Interviewer: This site on uridine kinase from Microbacteriaceae poses a mixed chemical problem: a glycine-rich loop, charged side chains and aromatic rings lie close together, and a 63-residue minibinder has to fit among them.

The target sequence: MQSRDLIDHISGRSRDSARPVVVGVSGYCGSGKSTLARELVAALPGAVRMRGDDFLDPARSHVRSTDWDGVDRSRLVASVIEPFRERRPSEFRRYDWSARALGDPESLPVADVLVVDLIGLFHPEVVPLLDVAVWCDVDLDTAATRGMDRDRKLGRTHESLWRDVWIPNEIDFSNGFDPRRSATVLYESLGER

The starting binder: PLFTPEEQARVDQLKKEIAELDQMFKNNDYPPGVDEADEAIEALFNLSELRQITERARRRNGQ

Predicted structure:
Amino acid sequence: MQSRDLIDHISGRSRDSARPVVVGVSGYCGSGKSTLARELVAALPGAVRMRGDDFLDPARSHVRSTDWDGVDRSRLVASVIEPFRERRPSEFRRYDWSARALGDPESLPVADVLVVDLIGLFHPEVVPLLDVAVWCDVDLDTAATRGMDRDRKLGRTHESLWRDVWIPNEIDFSNGFDPRRSATVLYESLGER
Amino acid sequence: PLFTPEEQARVDQLKKEIAELDQMFKNNDYPPGVDEADEAIEALFNLSELRQITERARRRNGQ
Repeated sequence: MQSRDLIDHISGRSRDSARPVVVGVSGYCGSGKSTLARELVAALPGAVRMRGDDFLDPARSHVRSTDWDGVDRSRLVASVIEPFRERRPSEFRRYDWSARALGDPESLPVADVLVVDLIGLFHPEVVPLLDVAVWCDVDLDTAATRGMDRDRKLGRTHESLWRDVWIPNEIDFSNGFDPRRSATVLYESLGER
Repeated sequence: PLFTPEEQARVDQLKKEIAELDQMFKNNDYPPGVDEADEAIEALFNLSELRQITERARRRNGQ
């Protein structure tokens, strides 16, 4: 499914429901999740985006983990997704990367559609709360190659972190939870045009 | 001093890069064509290196 069809799908779901719609956008590192999330919000009236990367714990998200628990899914669910689904006021805190700590409290704007983009999002604690689960369908080898090629072009030497941390974390998460299979929509970033 | 001169220079550079990436995140202000998830990954890599340098220096000094 490409972006136009996906936009129509979400728009139809929102019109047919009086309840708030939660859209989760996930995929491997380098798969284009944030680009898609911005496109969805720009095209959907009454939509708001939660940047899931603000919930990456700077103390844990760059270390090996079989369930990728450095992705703070439980705080994202409790402070953002659940309140949004129930039209309750939210109070959430983003990670402040420089301070390596949670920042000041914020509120989510009132909206009918929430788009959350995040690695490791399609975990059993999140998937049941998503009305639409969108997987950016780029395989791990392709996504990792894109990330490492981009690092090289920018003069960044992170190959060991890709090899020893990020790729193994993605493999273990895929083996443990099968996030692609949890998706209601497989999104193809390679649209003609 | 905790760090050697070479370590201190690398630490200062890593902190500067982390702060610049964090500011782009807070302002939602990225160069055209930049994927913000890739920049989040860069911040995490810099934090990992900063931690490794700091831990090595503390062990060398008996901390």

What evidence do we have?

Designer: The structures and outcomes are all predictions, with no measured affinities behind them. The starting binder has no reliably modelled position on the target, and each round makes a substitution in the best design so far and is judged against it.

Interviewer: What does L21Y do, in the binder's first helix?

Designer: Its predicted effect is positive. Leu21 has no dependable contacts to compare, but Tyr21 rests against the target's Trp97. A broad aromatic ring plausibly gives the indole a better partner than leucine does. L21Y is carried forward.

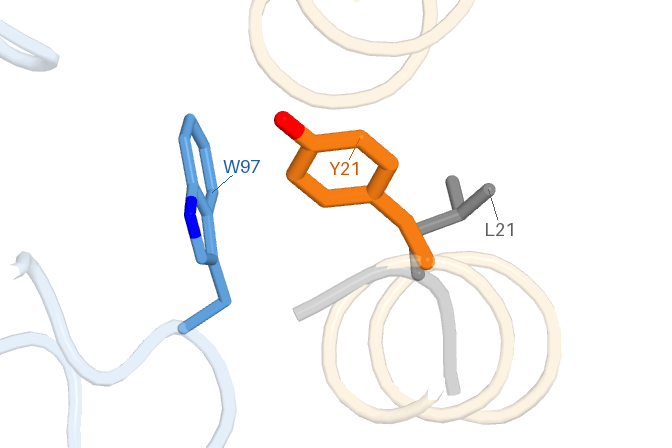
L21Y beside target Trp97, with the old side chain gray, the new one orange and target residues blue. Dashes in these pictures mark polar contacts in a single prediction; the text follows the consensus of the predictions, so the two can differ.

Interviewer: And E36N, in the second helix?

Designer: The predicted effect is negative. The binder's Glu36 lies against target Ser34, makes a backbone hydrogen bond to it, and forms salt bridges with target Arg38 and Arg49, despite nearby acidic residues. With asparagine, the placement becomes uncertain, perhaps because the shorter side chain cannot reach those arginines. Glu36 stays.

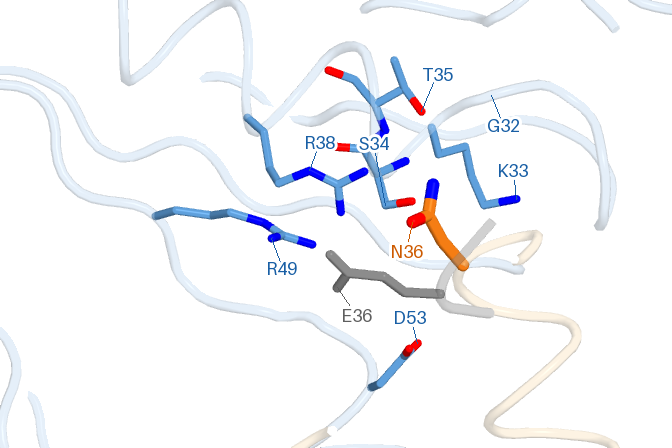
E36N laid onto the earlier pose, near target Ser34, Arg38 and Arg49.

Interviewer: How does D38L fare, in the same helix?

Designer: It has a strongly negative predicted effect. The binder's Asp38 hydrogen-bonds to the backbone of target Gly30 and forms a salt bridge with target Arg150. Leucine can do neither, which probably explains why no convincing complex emerges. The substitution is dropped.

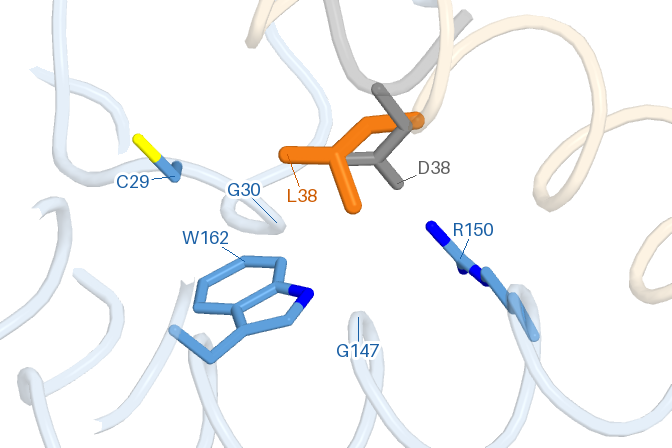
D38L with target Cys29, Gly30 and Arg150.

Interviewer: What about D38E?

Designer: Here the predicted effect is strongly positive. Glu38 keeps the bond to target Gly30, trades target Arg150 for Lys33 as its salt-bridge partner, and packs against target Cys29 and Trp166. The binder shifts, bringing its Val34 against target Arg150 and giving its Asp35 a hydrogen bond to the Lys33 backbone, while some first-helix hydrogen bonds disappear. The extra methylene seems to let the carboxylate reach the lysine and seat the neighbouring binder loop better. D38E joins L21Y in the best design so far.

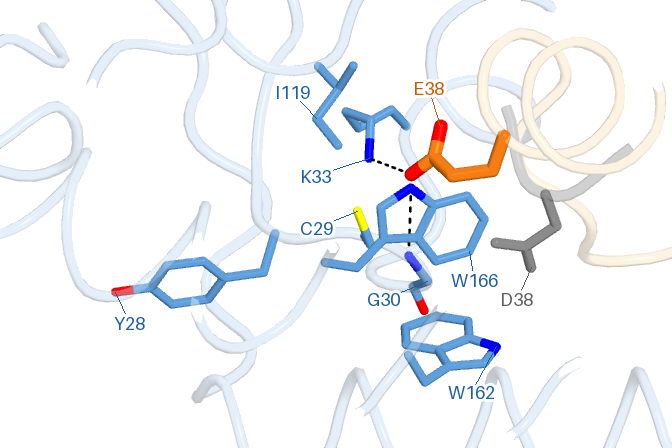
D38E among target Cys29, Gly30, Lys33 and Trp166.

Interviewer: What happens with G33S, in the loop between the binder's helices?

Designer: The predicted effect is large and negative. The binder's Gly33 makes a backbone hydrogen bond to target Arg150, whereas the serine variant cannot be placed reliably. Serine has the same backbone bonding groups, so the trouble may be crowding, or a loop shape that suits glycine. Gly33 is retained.

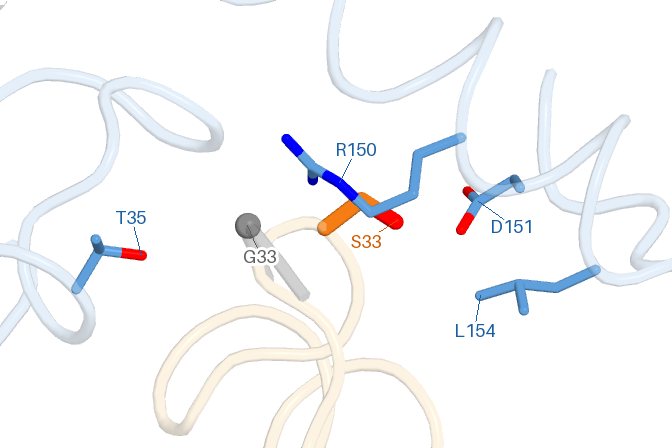
G33S overlaid on the earlier pose, with target Thr35, Arg150 and Leu154.

Interviewer: And D35N, further along that loop?

Designer: Strongly negative, in the prediction. The binder's Asp35 accepts hydrogen bonds from the target backbone running from Gly30 to Ser34, and forms a salt bridge with target Lys33. Glycine-rich loops like this typically cradle phosphate. Asparagine is similar in size but neutral, and leaves the binding mode unresolved, suggesting that the charge matters. Asp35 stays.

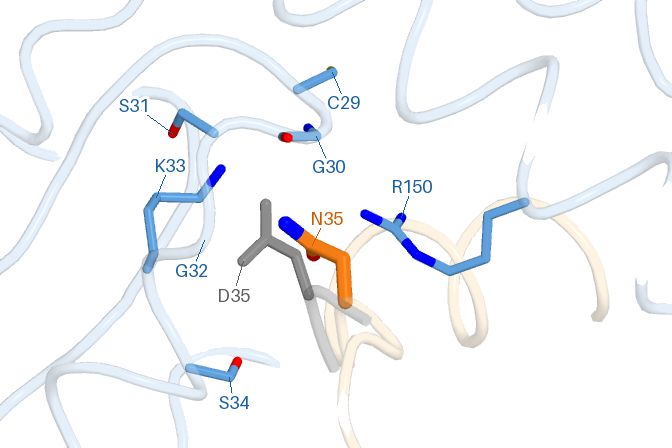
D35N placed on the earlier pose, beside target residues Cys29 through Ser34.

Interviewer: How about D35T?

Designer: That also has a large negative predicted effect and is discarded. The aspartate's backbone bonds and salt bridge give way to an uncertain placement. Threonine is neutral and branched near the backbone, and its hydroxyl is presumably a poor replacement for an anion.

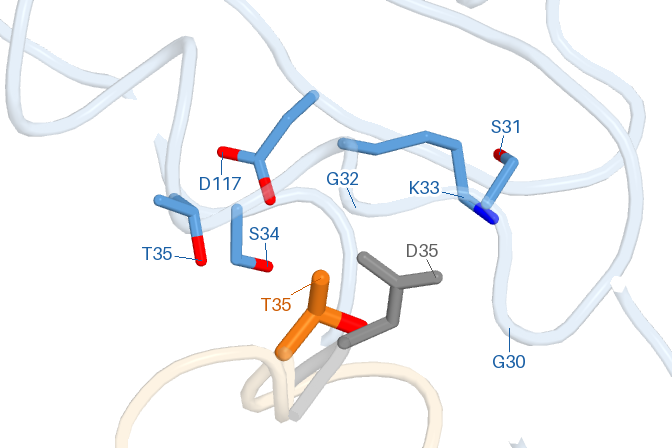
D35T superimposed on the earlier pose, with target Gly30, Lys33 and Ser34.

Interviewer: What does the round with Y30P, also in the loop, show?

Designer: A strongly negative predicted effect. The binder's Tyr30 hydrogen-bonds to target Arg51, while proline only grazes target Arg38. The binder moves and picks up other contacts, but its Phe25 leaves target Trp97 and its Asn28 loses a bond to Arg51. Both the missing hydroxyl and proline's constrained backbone could contribute. Tyr30 is kept.

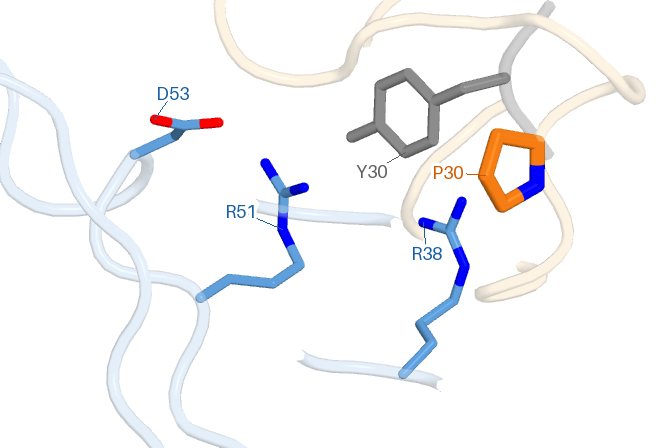
Y30P near target Arg38, Arg51 and Asp53.

Interviewer: And V34Q, in the same loop?

Designer: The predicted effect is about neutral. Either side chain leans on target Arg150, so this contact does not appear to require valine. The binder's Tyr30 gains a hydrogen bond to target Asp53, while its Glu42 loses touch with target Leu161. Val34 remains.

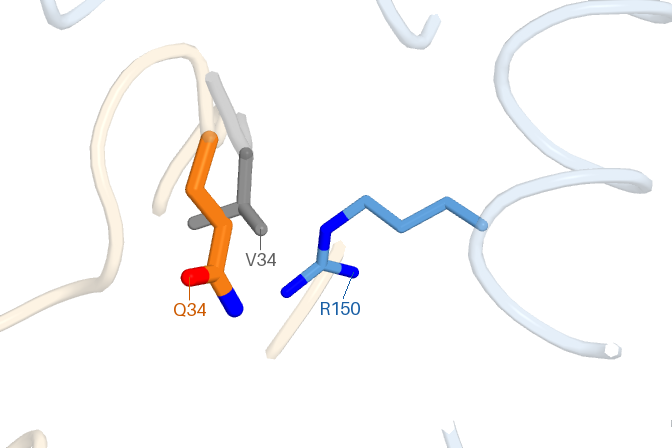
V34Q next to target Arg150.

Interviewer: What comes of N28Q, earlier in the loop?

Designer: Essentially no predicted change. Both amides hydrogen-bond to target Arg51, whose flexible side chain may accommodate either length. The contact between binder Glu42 and target Leu161 again disappears, and the substitution is not adopted.

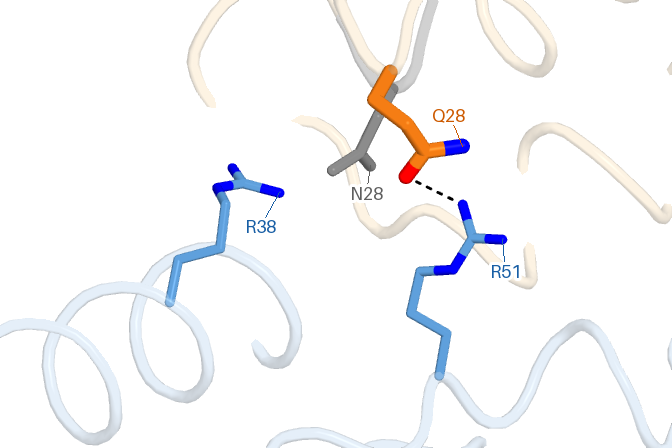
N28Q with target Arg38 and Arg51.

Interviewer: How does Y30K turn out?

Designer: Its predicted effect is strongly negative. Where the binder's tyrosine bonds to target Arg51, lysine yields no trustworthy arrangement. A positive charge near arginine may be unwelcome, though proline's result suggests that losing tyrosine is costly in itself. Tyr30 stays.

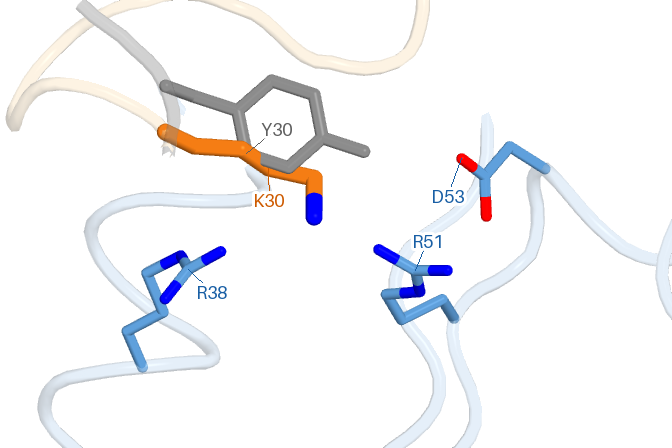
Y30K laid onto the earlier pose, beside target Arg38, Arg51 and Asp53.

Interviewer: What about I41V, in the second helix?

Designer: Negative, according to the prediction. The binder's Ile41 fits against target Leu56, Ser61, His62 and Trp166. Valine keeps Trp166 and meets target Trp162 but loses the others, and binder Ala37 parts from target Asp53. Being a carbon smaller, valine probably fills this pocket less well, so isoleucine remains.

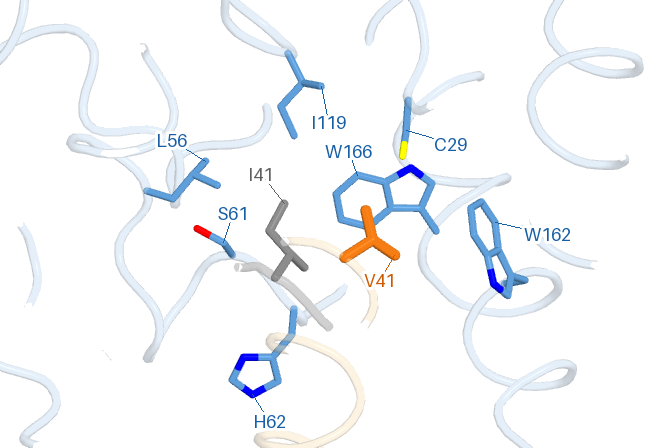
I41V among target Leu56, Ser61, His62, Trp162 and Trp166.

Interviewer: Back in the loop, what does G33A do?

Designer: The predicted effect is strongly negative. Glycine's backbone bond to target Arg150 gives way to a complex too uncertain to interpret. Since alanine and serine fare alike, even a small side chain seems to disturb this turn. Glycine is kept.

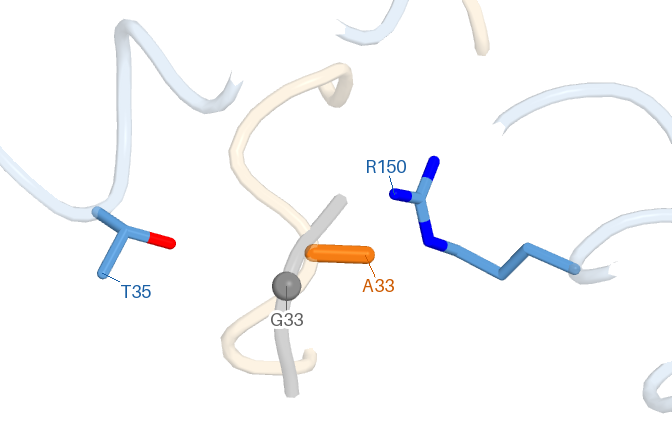
G33A overlaid on the earlier pose, with target Thr35 and Arg150.

Interviewer: And D22W, in the first helix?

Designer: A large negative effect is predicted. The binder's Asp22 sits against target Trp97, and with tryptophan the binder finds no settled position. The bulky ring might crowd that spot, but the contacts do not establish a cause. Asp22 stays.

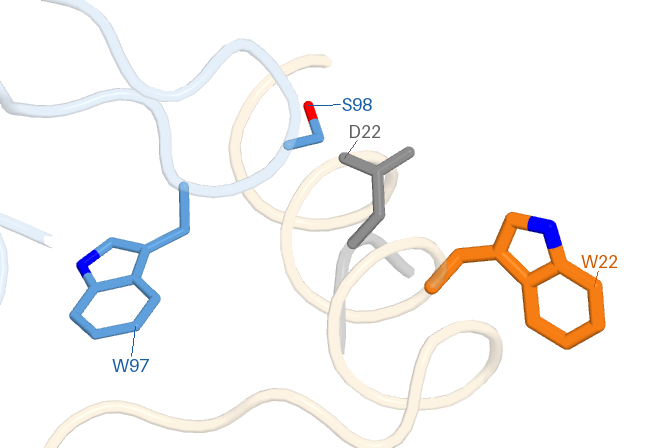
D22W beside target Trp97 and Ser98.

Interviewer: What happens with E36Q, in the second helix?

Designer: The prediction is roughly neutral. Gln36 preserves the contacts with target Ser34 and replaces the salt bridges to target Arg38 and Arg49 with a hydrogen bond to Arg49. Elsewhere, the binder gains loop hydrogen bonds and loses some packing. Set beside E36N, this suggests that length matters more than charge here. The best design so far keeps Glu36.

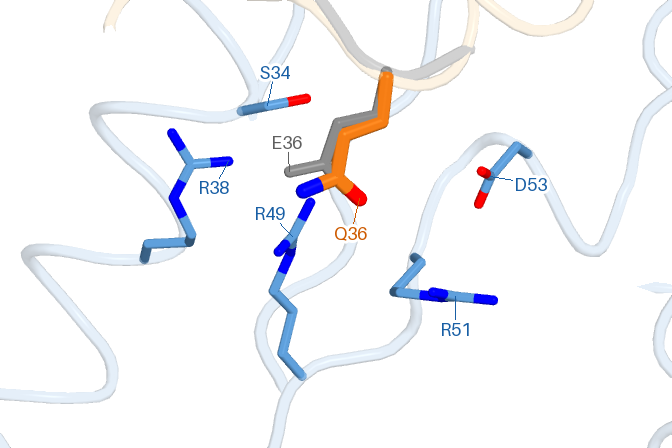
E36Q with target Ser34, Arg38 and Arg49.

Interviewer: How does the loop respond to V34M?

Designer: With no appreciable predicted effect. Methionine lies against target Arg150 as valine does, and its added length apparently finds nothing more to grip. Val34 is retained.

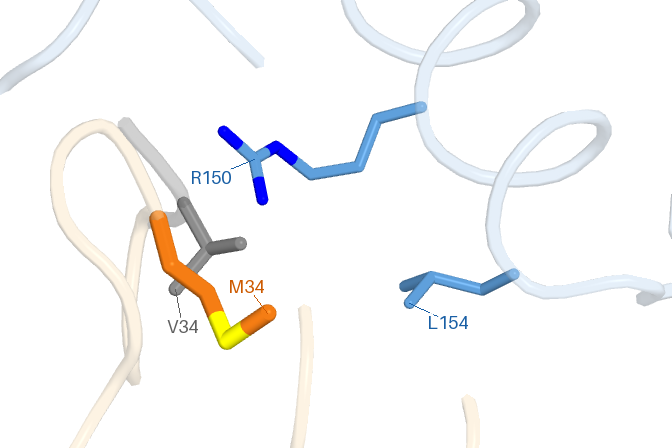
V34M near target Arg150 and Leu154.

Interviewer: And E42M, in the second helix?

Designer: The predicted effect is positive. The binder's Glu42 has a salt bridge with target Arg156 and a hydrogen bond to target His158, but sits close to the like charge of target Asp151. Methionine gives up those bonds and a contact with target Leu161, and packs against target Asp151, His158 and Trp166. Relief of the repulsion may outweigh the losses.

Other changes could contribute too: binder Gln13 and Glu17 gain hydrogen bonds to the backbone of target Gly155 and Thr157, respectively, while binder Tyr21 leaves target Trp97. E42M is carried forward.

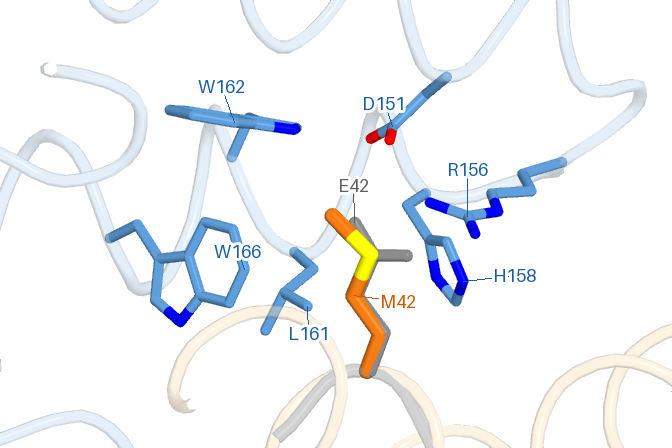
E42M among target Asp151, Arg156, His158 and Trp166.

Interviewer: Which design is best overall?

Designer: The one combining L21Y, D38E and E42M, whose predicted effect relative to the start is strongly positive. Its interface is modelled with confidence.

Its sequence: PLFTPEEQARVDQLKKEIAEYDQMFKNNDYPPGVDEAEEAIMALFNLSELRQITERARRRNGQ

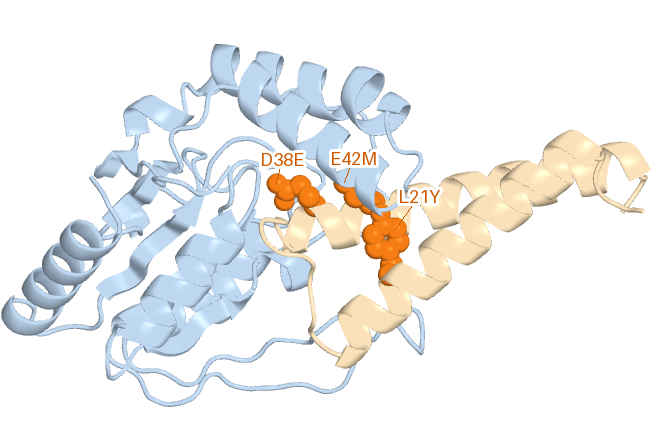
The whole final complex, with the target pale blue, the binder pale orange and the side chains from L21Y, D38E and E42M as orange spheres.

Interviewer: So what does this target want from a binder?

Designer: The predictions favor carboxylates at the target's glycine-rich loop and Lys33: aspartate at binder position 35 and the longer glutamate at 38. Around them, they favor glycine at 33, tyrosine at 30 facing target Arg51, and a long polar side chain, glutamate or glutamine, at 36. Binder position 34 tolerates glutamine or methionine, and 28 takes either amide.

For packing, they favor isoleucine at binder position 41 and methionine at 42, both against target Trp166. Tyrosine is preferred to leucine at 21, and in the final model it hydrogen-bonds to target Arg156 and His158, while binder Phe25, Ala40, Ala43 and Leu44 cover target Trp97.

They disfavor neutral replacements for the binder's acids at 35 and 38, even a small side chain at 33, proline or lysine at 30, tryptophan at 22, and shorter side chains at 36 or 41. Negative charge is expected to help where backbone amides and a lysine receive it, while beside the target's Asp151 an uncharged side chain is favored.